The starting design is a 91-residue minibinder that lays a β-sheet and its adjoining loops against a largely helical face of its target, a hydrogenase expression/formation protein from Sutterella (possibly one domain of it). All structures and binding effects described here are inferred by computation, not observed in experiments.

Target sequence: MSRFTKVVVIDPATHPGFVRMREKEGFTEFGEAEVDAMVKAPGLKFVVFADDPNKQKETLDIVVIAPEVKKTLPQVESAWVTDTAVGRALAARWGMRKLPAVALFRGEAFLGAVEGLSDWGAYEAGLAEIASRTAPQKRTIAVLTKQAED

Starting design: HEIEVEIRRSKNPDLFVAVVFDGDEIFELRVLHIPGRPPRVFVGPGQIYERDRRYSYTDSLEVLDVYPRDNGFVVRFRLDGEEHEIFVPRQ

Here is the predicted structure of the unmutated complex.
């Protein structure tokens, strides 16, 4: 057995998994200052809510898995990953309690998420179903009013 | 010199995780096996904290091959100029 305790400290700025997400897989990191930019980005968005990897080791798993899961959804127009220092706080804004979470947004609308580290089938099927959801309903009743104005 | 290997469980059953210890250096090997696709290996070097010393990440581990065997995967890699072969079983 080792004669001294080894402590692994993960820095998301330099850890290859996070670097690969940002530099090779097209993920944009967002924290509290950038959350409005993420919310306002158009189209179907693939958003990873990841916690501090030094507090939750599953974060190191999701940075490997999520880019491959995103590839099953070719309609995704942009991809985002939380600044892990504030990932839990950001996730709470949409009611996600179990991280890591993989969420889909369409425009400003939150469609849903797979919460907690899951197997491949759960991501593939779960996100396909979530991607099929429509934005919060806006019925065409207002259209009828506009037609009367013609 | 010798390396030590620790097999770790992931809650994701498609990941096979081993941690390689080479003296004070730590390397995390993750084999992602998506059903119906070839396995891929991701390397995440660790940073060791020991008292007021700071260690940086290193990329001195080079994956040479990965292939299935039994209930897991064999990963071949080069570290410090030496070739190693480890077995990463399903946990």
């Amino acid at each position: 057995m080792s004669r001294f305790t080894k402590v692994v400290v993960i820095d998301p700025a330099t850890h290859p998994g996070f670097v690969r997400m940002r530099e090779k897989e097209g993920f944009t990191e967002f924290g509290e200052a950038e959350v409005d930019a993420m919310v306002k980005a158009p189209g179907l968005k693939f958003v990873v809510f990841a916690d501090d990897p030094n507090k939750q080791k599953e974060t190191l798993d999701i940075v490997v898995i999520a880019p491959e899961v995103k590839k099953t959804l070719p309609q995704v127009e942009s991809a985002w990953v939380t600044d892990t220092a504030v990932g839990r706080a950001l996730a709470a804004r949409w009611g996600m309690r179990k991280l890591p979470a993989v969420a889909l947004f369409r425009g400003e609308a939150f469609l849903g998420a797979v919460e907690g580290l899951s197997d491949w089938g759960a991501y593939e099927a779960g996100l396909a179903e979530i991607a099929s959801r429509t934005a919060p309903q806006k019925r065409t009743i207002a259209v009828l009013t506009k037609q009367a104005e013609d | 010199h010798e390396i030590e290997v620790e097999i770790r469980r992931s809650k994701n059953p498609d990941l096979f995780v081993a941690v390689v210890f080479d003296g004070d250096e730590i390397f995390e090997l993750r084999v992602l096996h998506i059903p119906g696709r070839p396995p891929r290996v991701f390397v995440g070097p660790g940073q060791i904290y020991e008292r007021d010393r700071r260690y940086s990440y290193t990329d001195s581990l080079e994956v040479l091959d990965v292939y299935p065997r039994d209930n897991g995967f064999v990963v071949r890699f080069r570290l410090d100029g030496e070739e190693h072969e480890i077995f990463v079983p399903r946990q």

The binder's loop from S10 to D14 runs from target E58 and D61 to the stretch from L117 to W120. On the strands, binder L15, L32 and F42 cover a nonpolar patch around target V64 and I65, while binder R30 and R40 form salt bridges with target D61 and E68. Each mutant is compared with the parent, meaning the best design so far.

The first mutant, I26Q, changes a binder strand residue that rests against target V8. Predicted binding is essentially unchanged. Glutamine still touches V8, suggesting that this contact does not require a fully nonpolar side chain. The starting design remains the parent.

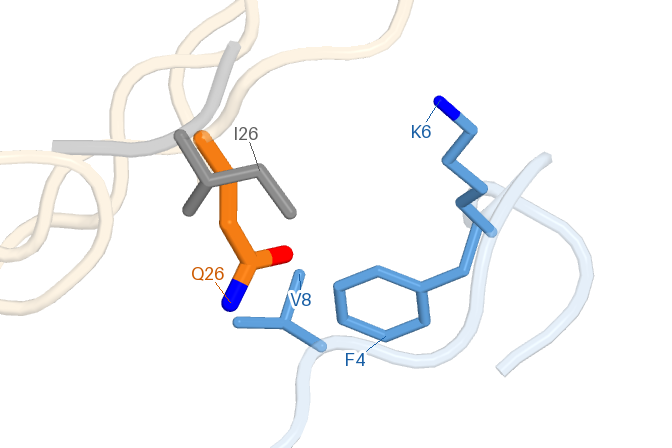
I26Q near target F4, K6 and V8, with the old side chain in gray, the new one in orange and target residues in blue. These views use one predicted model apiece and draw its polar contacts as dashes; some don't hold up in repeat predictions, and the text doesn't count them.

S10T adds a methyl group to a loop serine that hydrogen bonds to target D61. The mutant underperforms in silico. Threonine keeps the bond, and binder Y49 gains contact with target V9, but binder K11 leaves target L117. The branched side chain may disturb the set of the loop.

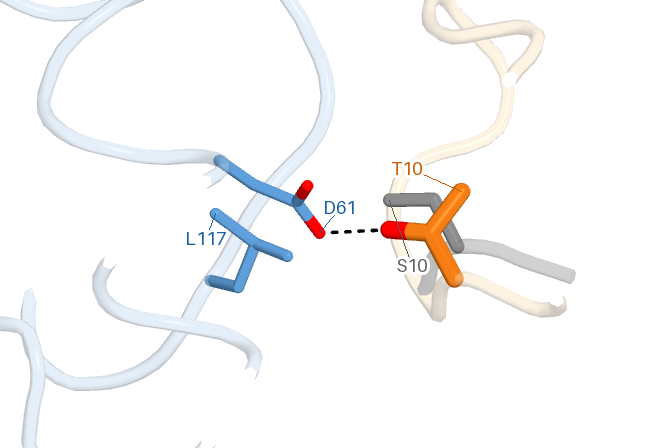
S10T beside target D61 and L117.

F21E puts a charge at a strand position that has no consistent contact with the target. The computed outcome is level with the parent. Glutamate lies against target F4 and forms a salt bridge with K6, but an exposed ion pair may barely repay the water it displaces. The change is not kept.

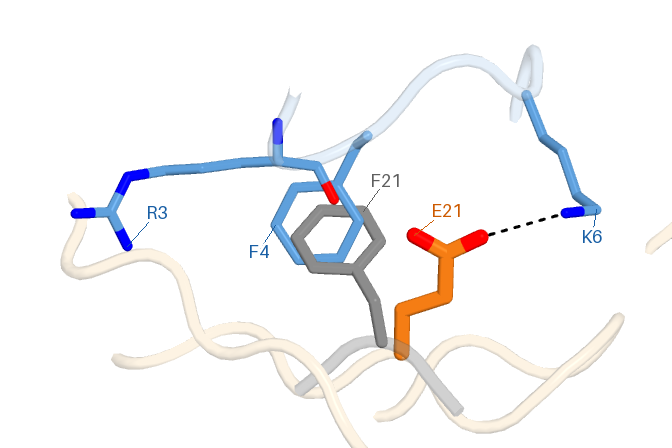
F21E with target R3, F4 and K6.

Binder L32 sits against V64 and E68 of the target helix, and L32M replaces it with an unbranched side chain. This change is predicted to weaken binding. Methionine touches the same residues, although binder D14 loses its packing against target W120. Leucine's more compact, less flexible shape may suit the site better.

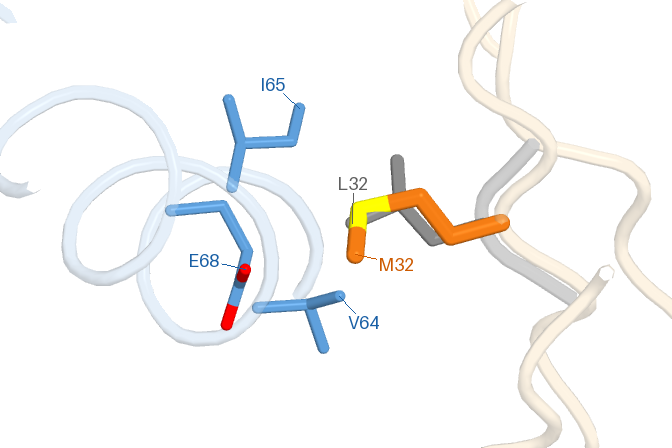
L32M facing target V64, I65 and E68.

G44R introduces a long cation at a strand glycine that only grazes target H15 and P16. The result underperforms the parent in silico. Arginine lies along H15, P16 and G17, and binder Q47 gains a hydrogen bond to target T14, but the new charge comes close to target R20. Binder K11 and I26 also lose their contacts with target L117 and V8. Repulsion and added bulk are both plausible causes.

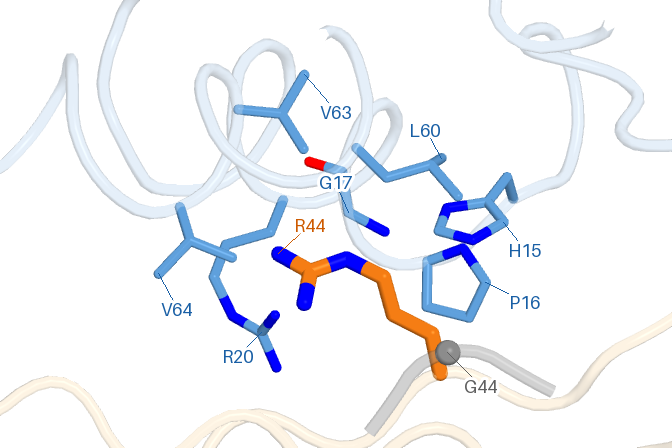
G44R among target H15, P16, G17, R20, L60, V63 and V64.

N12T changes a loop asparagine that touches target I65 and L117 and hydrogen bonds to the backbone of S118. It is predicted to strengthen binding, and the mutant becomes the parent. Threonine gives up I65 but keeps the other interactions, while binder D14 settles against target D119. The shorter, branched side chain may hold the loop in a better-fitting shape.

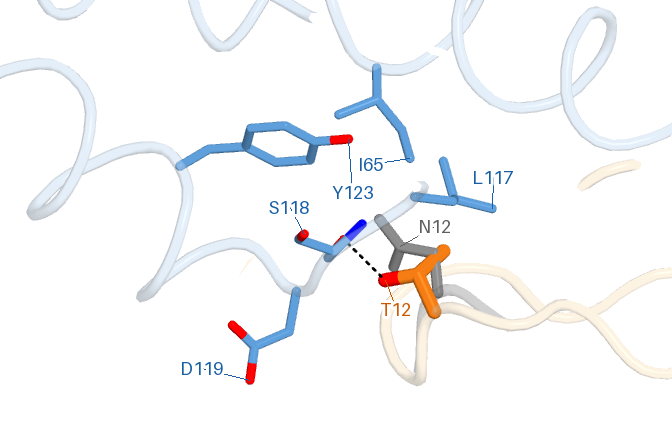
N12T with target I65, L117, S118, D119 and Y123.

L32W enlarges the leucine that, in this parent, rests on target V64. In silico, it underperforms by a wide margin. Tryptophan reaches target V64, I65, E68 and W120, yet binder D14 and P35 lose their packing against W120, and binder F42 leaves target R20. The ring appears to make its contacts at the expense of its neighbors.

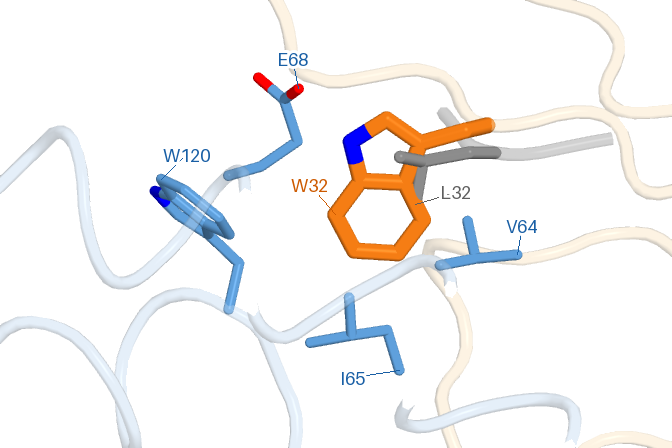
L32W beside target V64, I65, E68 and W120.

L32I keeps the volume of that same leucine over target V64 but moves its branch nearer the backbone. Binding is predicted to weaken. Isoleucine touches both V64 and I65, so the contacts alone do not explain the result. Taken with methionine and tryptophan, it suggests that exact shape matters here, beyond being nonpolar.

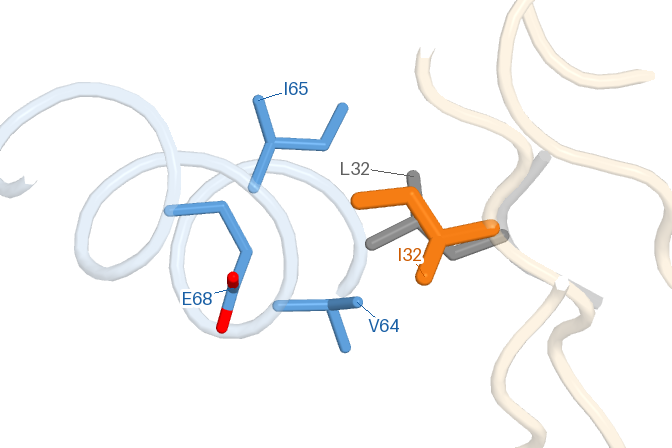
L32I against target V64, I65 and E68.

I48T makes a loop residue that brushes target K6 and V7 smaller and more polar. The change is neutral in silico and is not retained. Threonine has no lasting contact, while binder R53 picks up target V9. The isoleucine probably contributes little in this pose.

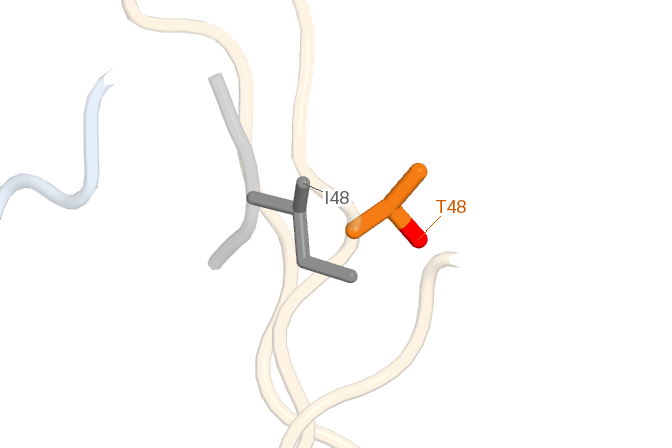
I48T, with the old binder laid onto the new pose and no target residue near enough to draw.

The neighboring Y49 leans on target V7 and shares a backbone hydrogen bond with it; Y49N replaces its ring with a small amide. This mutant outperforms the parent in silico and takes its place. Asparagine makes no persistent contact, the pose shifts, and binder I26 leaves target V8. These losses do not explain the gain, though releasing V7 may let the binder seat better elsewhere.

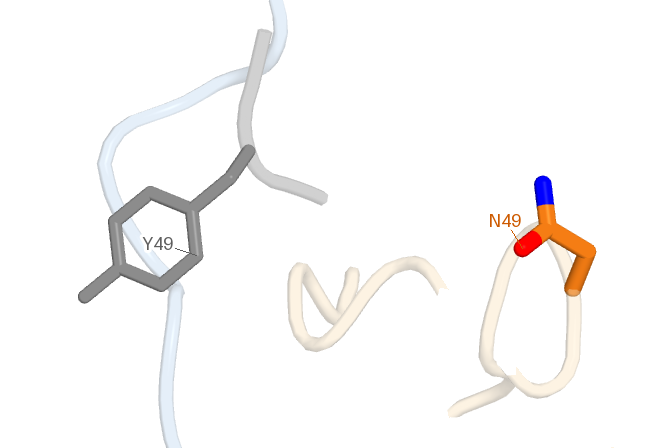
Y49N, with the old binder laid onto the new pose and no target residue within drawing range.

D14N, Q47S and R54V are made together. Binder D14 touches target D119 and W120 and hydrogen bonds to the W120 backbone, Q47 has no regular partner, and R54 skims target V7 and V8. The combination is predicted to weaken binding. N14 retains only the W120 interactions, S47 grazes target V8, and V54 meets target K6. In a shifted pose, binder T12 trades its bond to the S118 backbone for one to D61, and binder K11 stops packing against E58. The rearranged loop may be the cost, but no single change can be blamed.

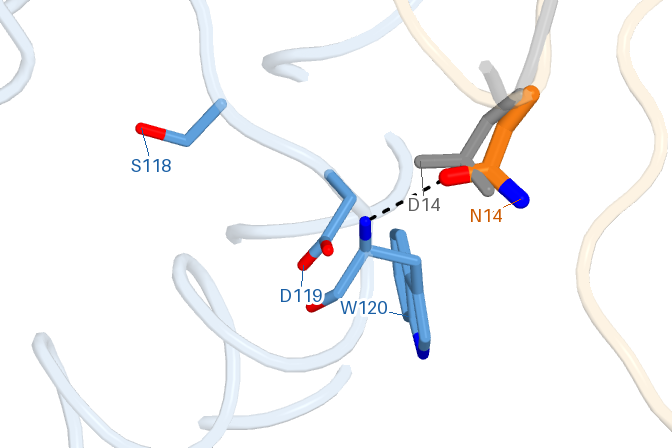
D14N with target S118, D119 and W120.

R30F, V43F and S56Y introduce aromatic rings. Binder R30 lies on target L60 and pairs with D61, whereas V43 and S56 only just reach target P16 and V7, respectively. Predicted binding is much weaker. F30 covers L60, D61 and V64 without a salt bridge, F43 still only grazes P16, and Y56 finds no stable partner. The pose moves: binder R8 takes over D61 and F21 meets target F4, but binder L32 and I34 come away from V64 and E68. Losing the original ion pair and this central packing probably contributes, although the changes cannot be separated.

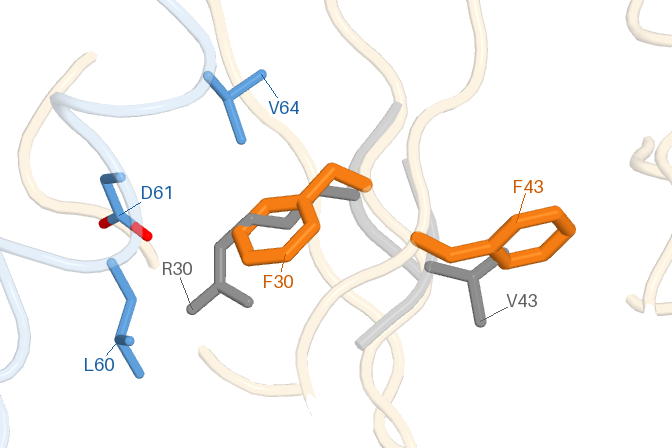
R30F and V43F, shown with target L60, D61 and V64.

Another mutant combines P13R, L15I and R54V. Binder P13 rests on target D119, L15 on D61 and I65, and R54 lightly touches V7 and V8. Together they are predicted to strengthen binding, and all are carried forward. R13 stays against D119 and adds a hydrogen bond through its backbone, which may reflect the amide hydrogen that proline lacks. Binder T12 also bonds to D119, although binder D14 now has its own negative charge near it. I15 lies against D61 and V64, binder L32 extends to I65, and V54 brushes target F4 and V7. Better pairing with D119 is a plausible reason, but the credit belongs to the set, and R54V also appears in a mutant that underperforms.

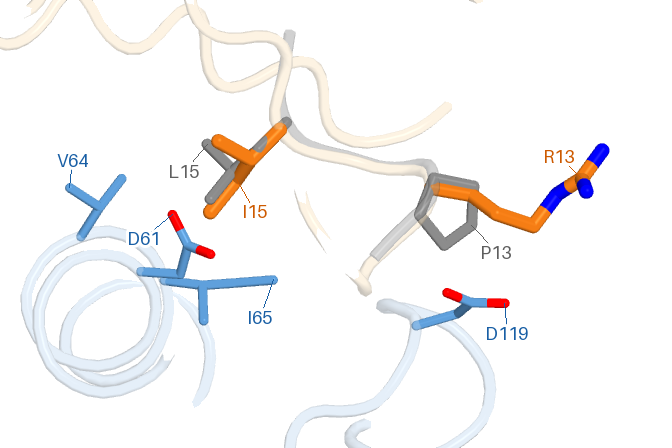
L15I and P13R with target D61, V64, I65 and D119.

R30F returns alongside L32E and I48M. In the parent, R30 engages target L60 and D61, L32 covers V64 and I65, and I48 touches V8. The mutant underperforms in silico. The pose shifts, with F30 over D61, V64 and I65, E32 against W120, and M48 still at V8. Binder R8 again pairs with D61, and T12 and D14 lie against target D119, but S10 loses its bond to D61 and T12 lets go of L117 and S118. Removing a cation and adding an anion beside an acidic helix is a likely liability, though neither change is isolated here.

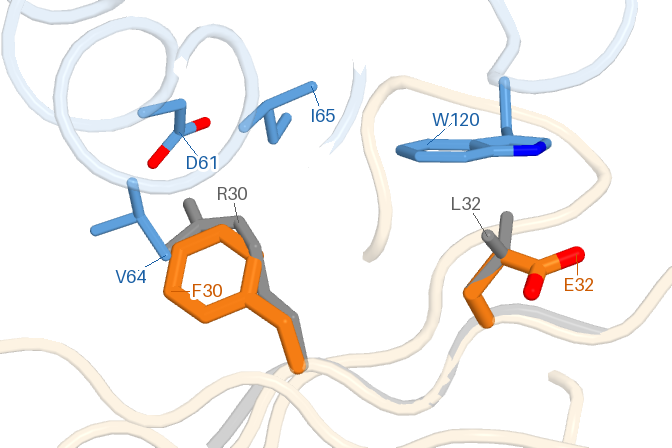
R30F and L32E with target D61, V64, I65 and W120, the old binder laid onto the new pose.

R30H alone shortens the arginine that lies across target L60 and pairs with D61. It is predicted to weaken binding. Histidine hydrogen bonds to D61 and touches V64, but the salt bridge is gone. As the pose shifts, binder E4 and F21 engage target R3, while binder R37 loses its salt bridge to target E68. As with the phenylalanine mutants, the inference is that position 30 benefits from arginine's reach and charge.

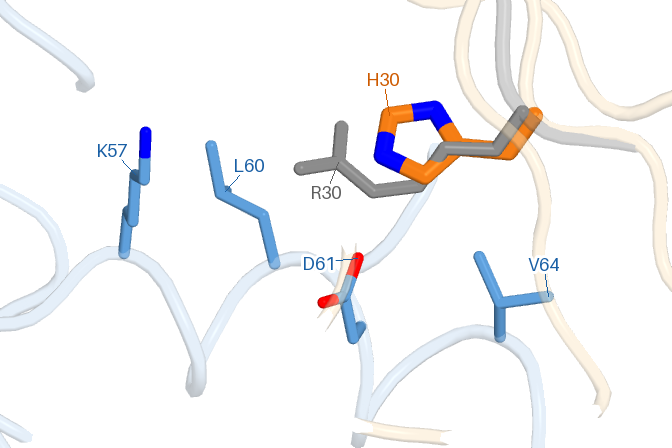
R30H near target K57, L60, D61 and V64.

The best design carries N12T, P13R, L15I, Y49N and R54V. It far outperforms the starting design in silico, and its interface is predicted with confidence.

Final design: HEIEVEIRRSKTRDIFVAVVFDGDEIFELRVLHIPGRPPRVFVGPGQINERDRVYSYTDSLEVLDVYPRDNGFVVRFRLDGEEHEIFVPRQ

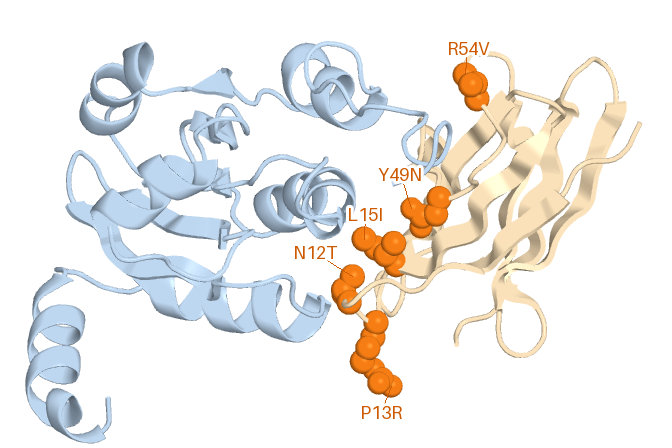
The whole final complex, with the target in pale blue, the binder in pale orange and side chains that differ from the start as orange spheres.

For this target, the predictions favor a compact nonpolar center bordered by positive charges. Binder I15, L32 and F42 cover the patch at target V64 and I65, with leucine preferred to every alternative tried at 32, while I34 and P35 rest against target W120. Binder K11, R30, R37 and R40 meet the target's acidic E58, D61 and E68; of these, only position 30 is varied, and it favors arginine. The loop facing target D61 and L117 to W120 does best with small hydroxyl side chains, serine at 10 and threonine at 12, and with arginine at 13 as part of a combined change.

The predictions disfavor extra bulk or altered branching at 32, loss of the cation at 30, and an arginine at 44 near target R20. Contacts with the target's N-terminal segment appear more dispensable: positions 21, 26 and 48 tolerate polar replacements, and asparagine is favored over tyrosine at 49. Added contacts there seem to offer little when they come at the expense of the loop or the central helix.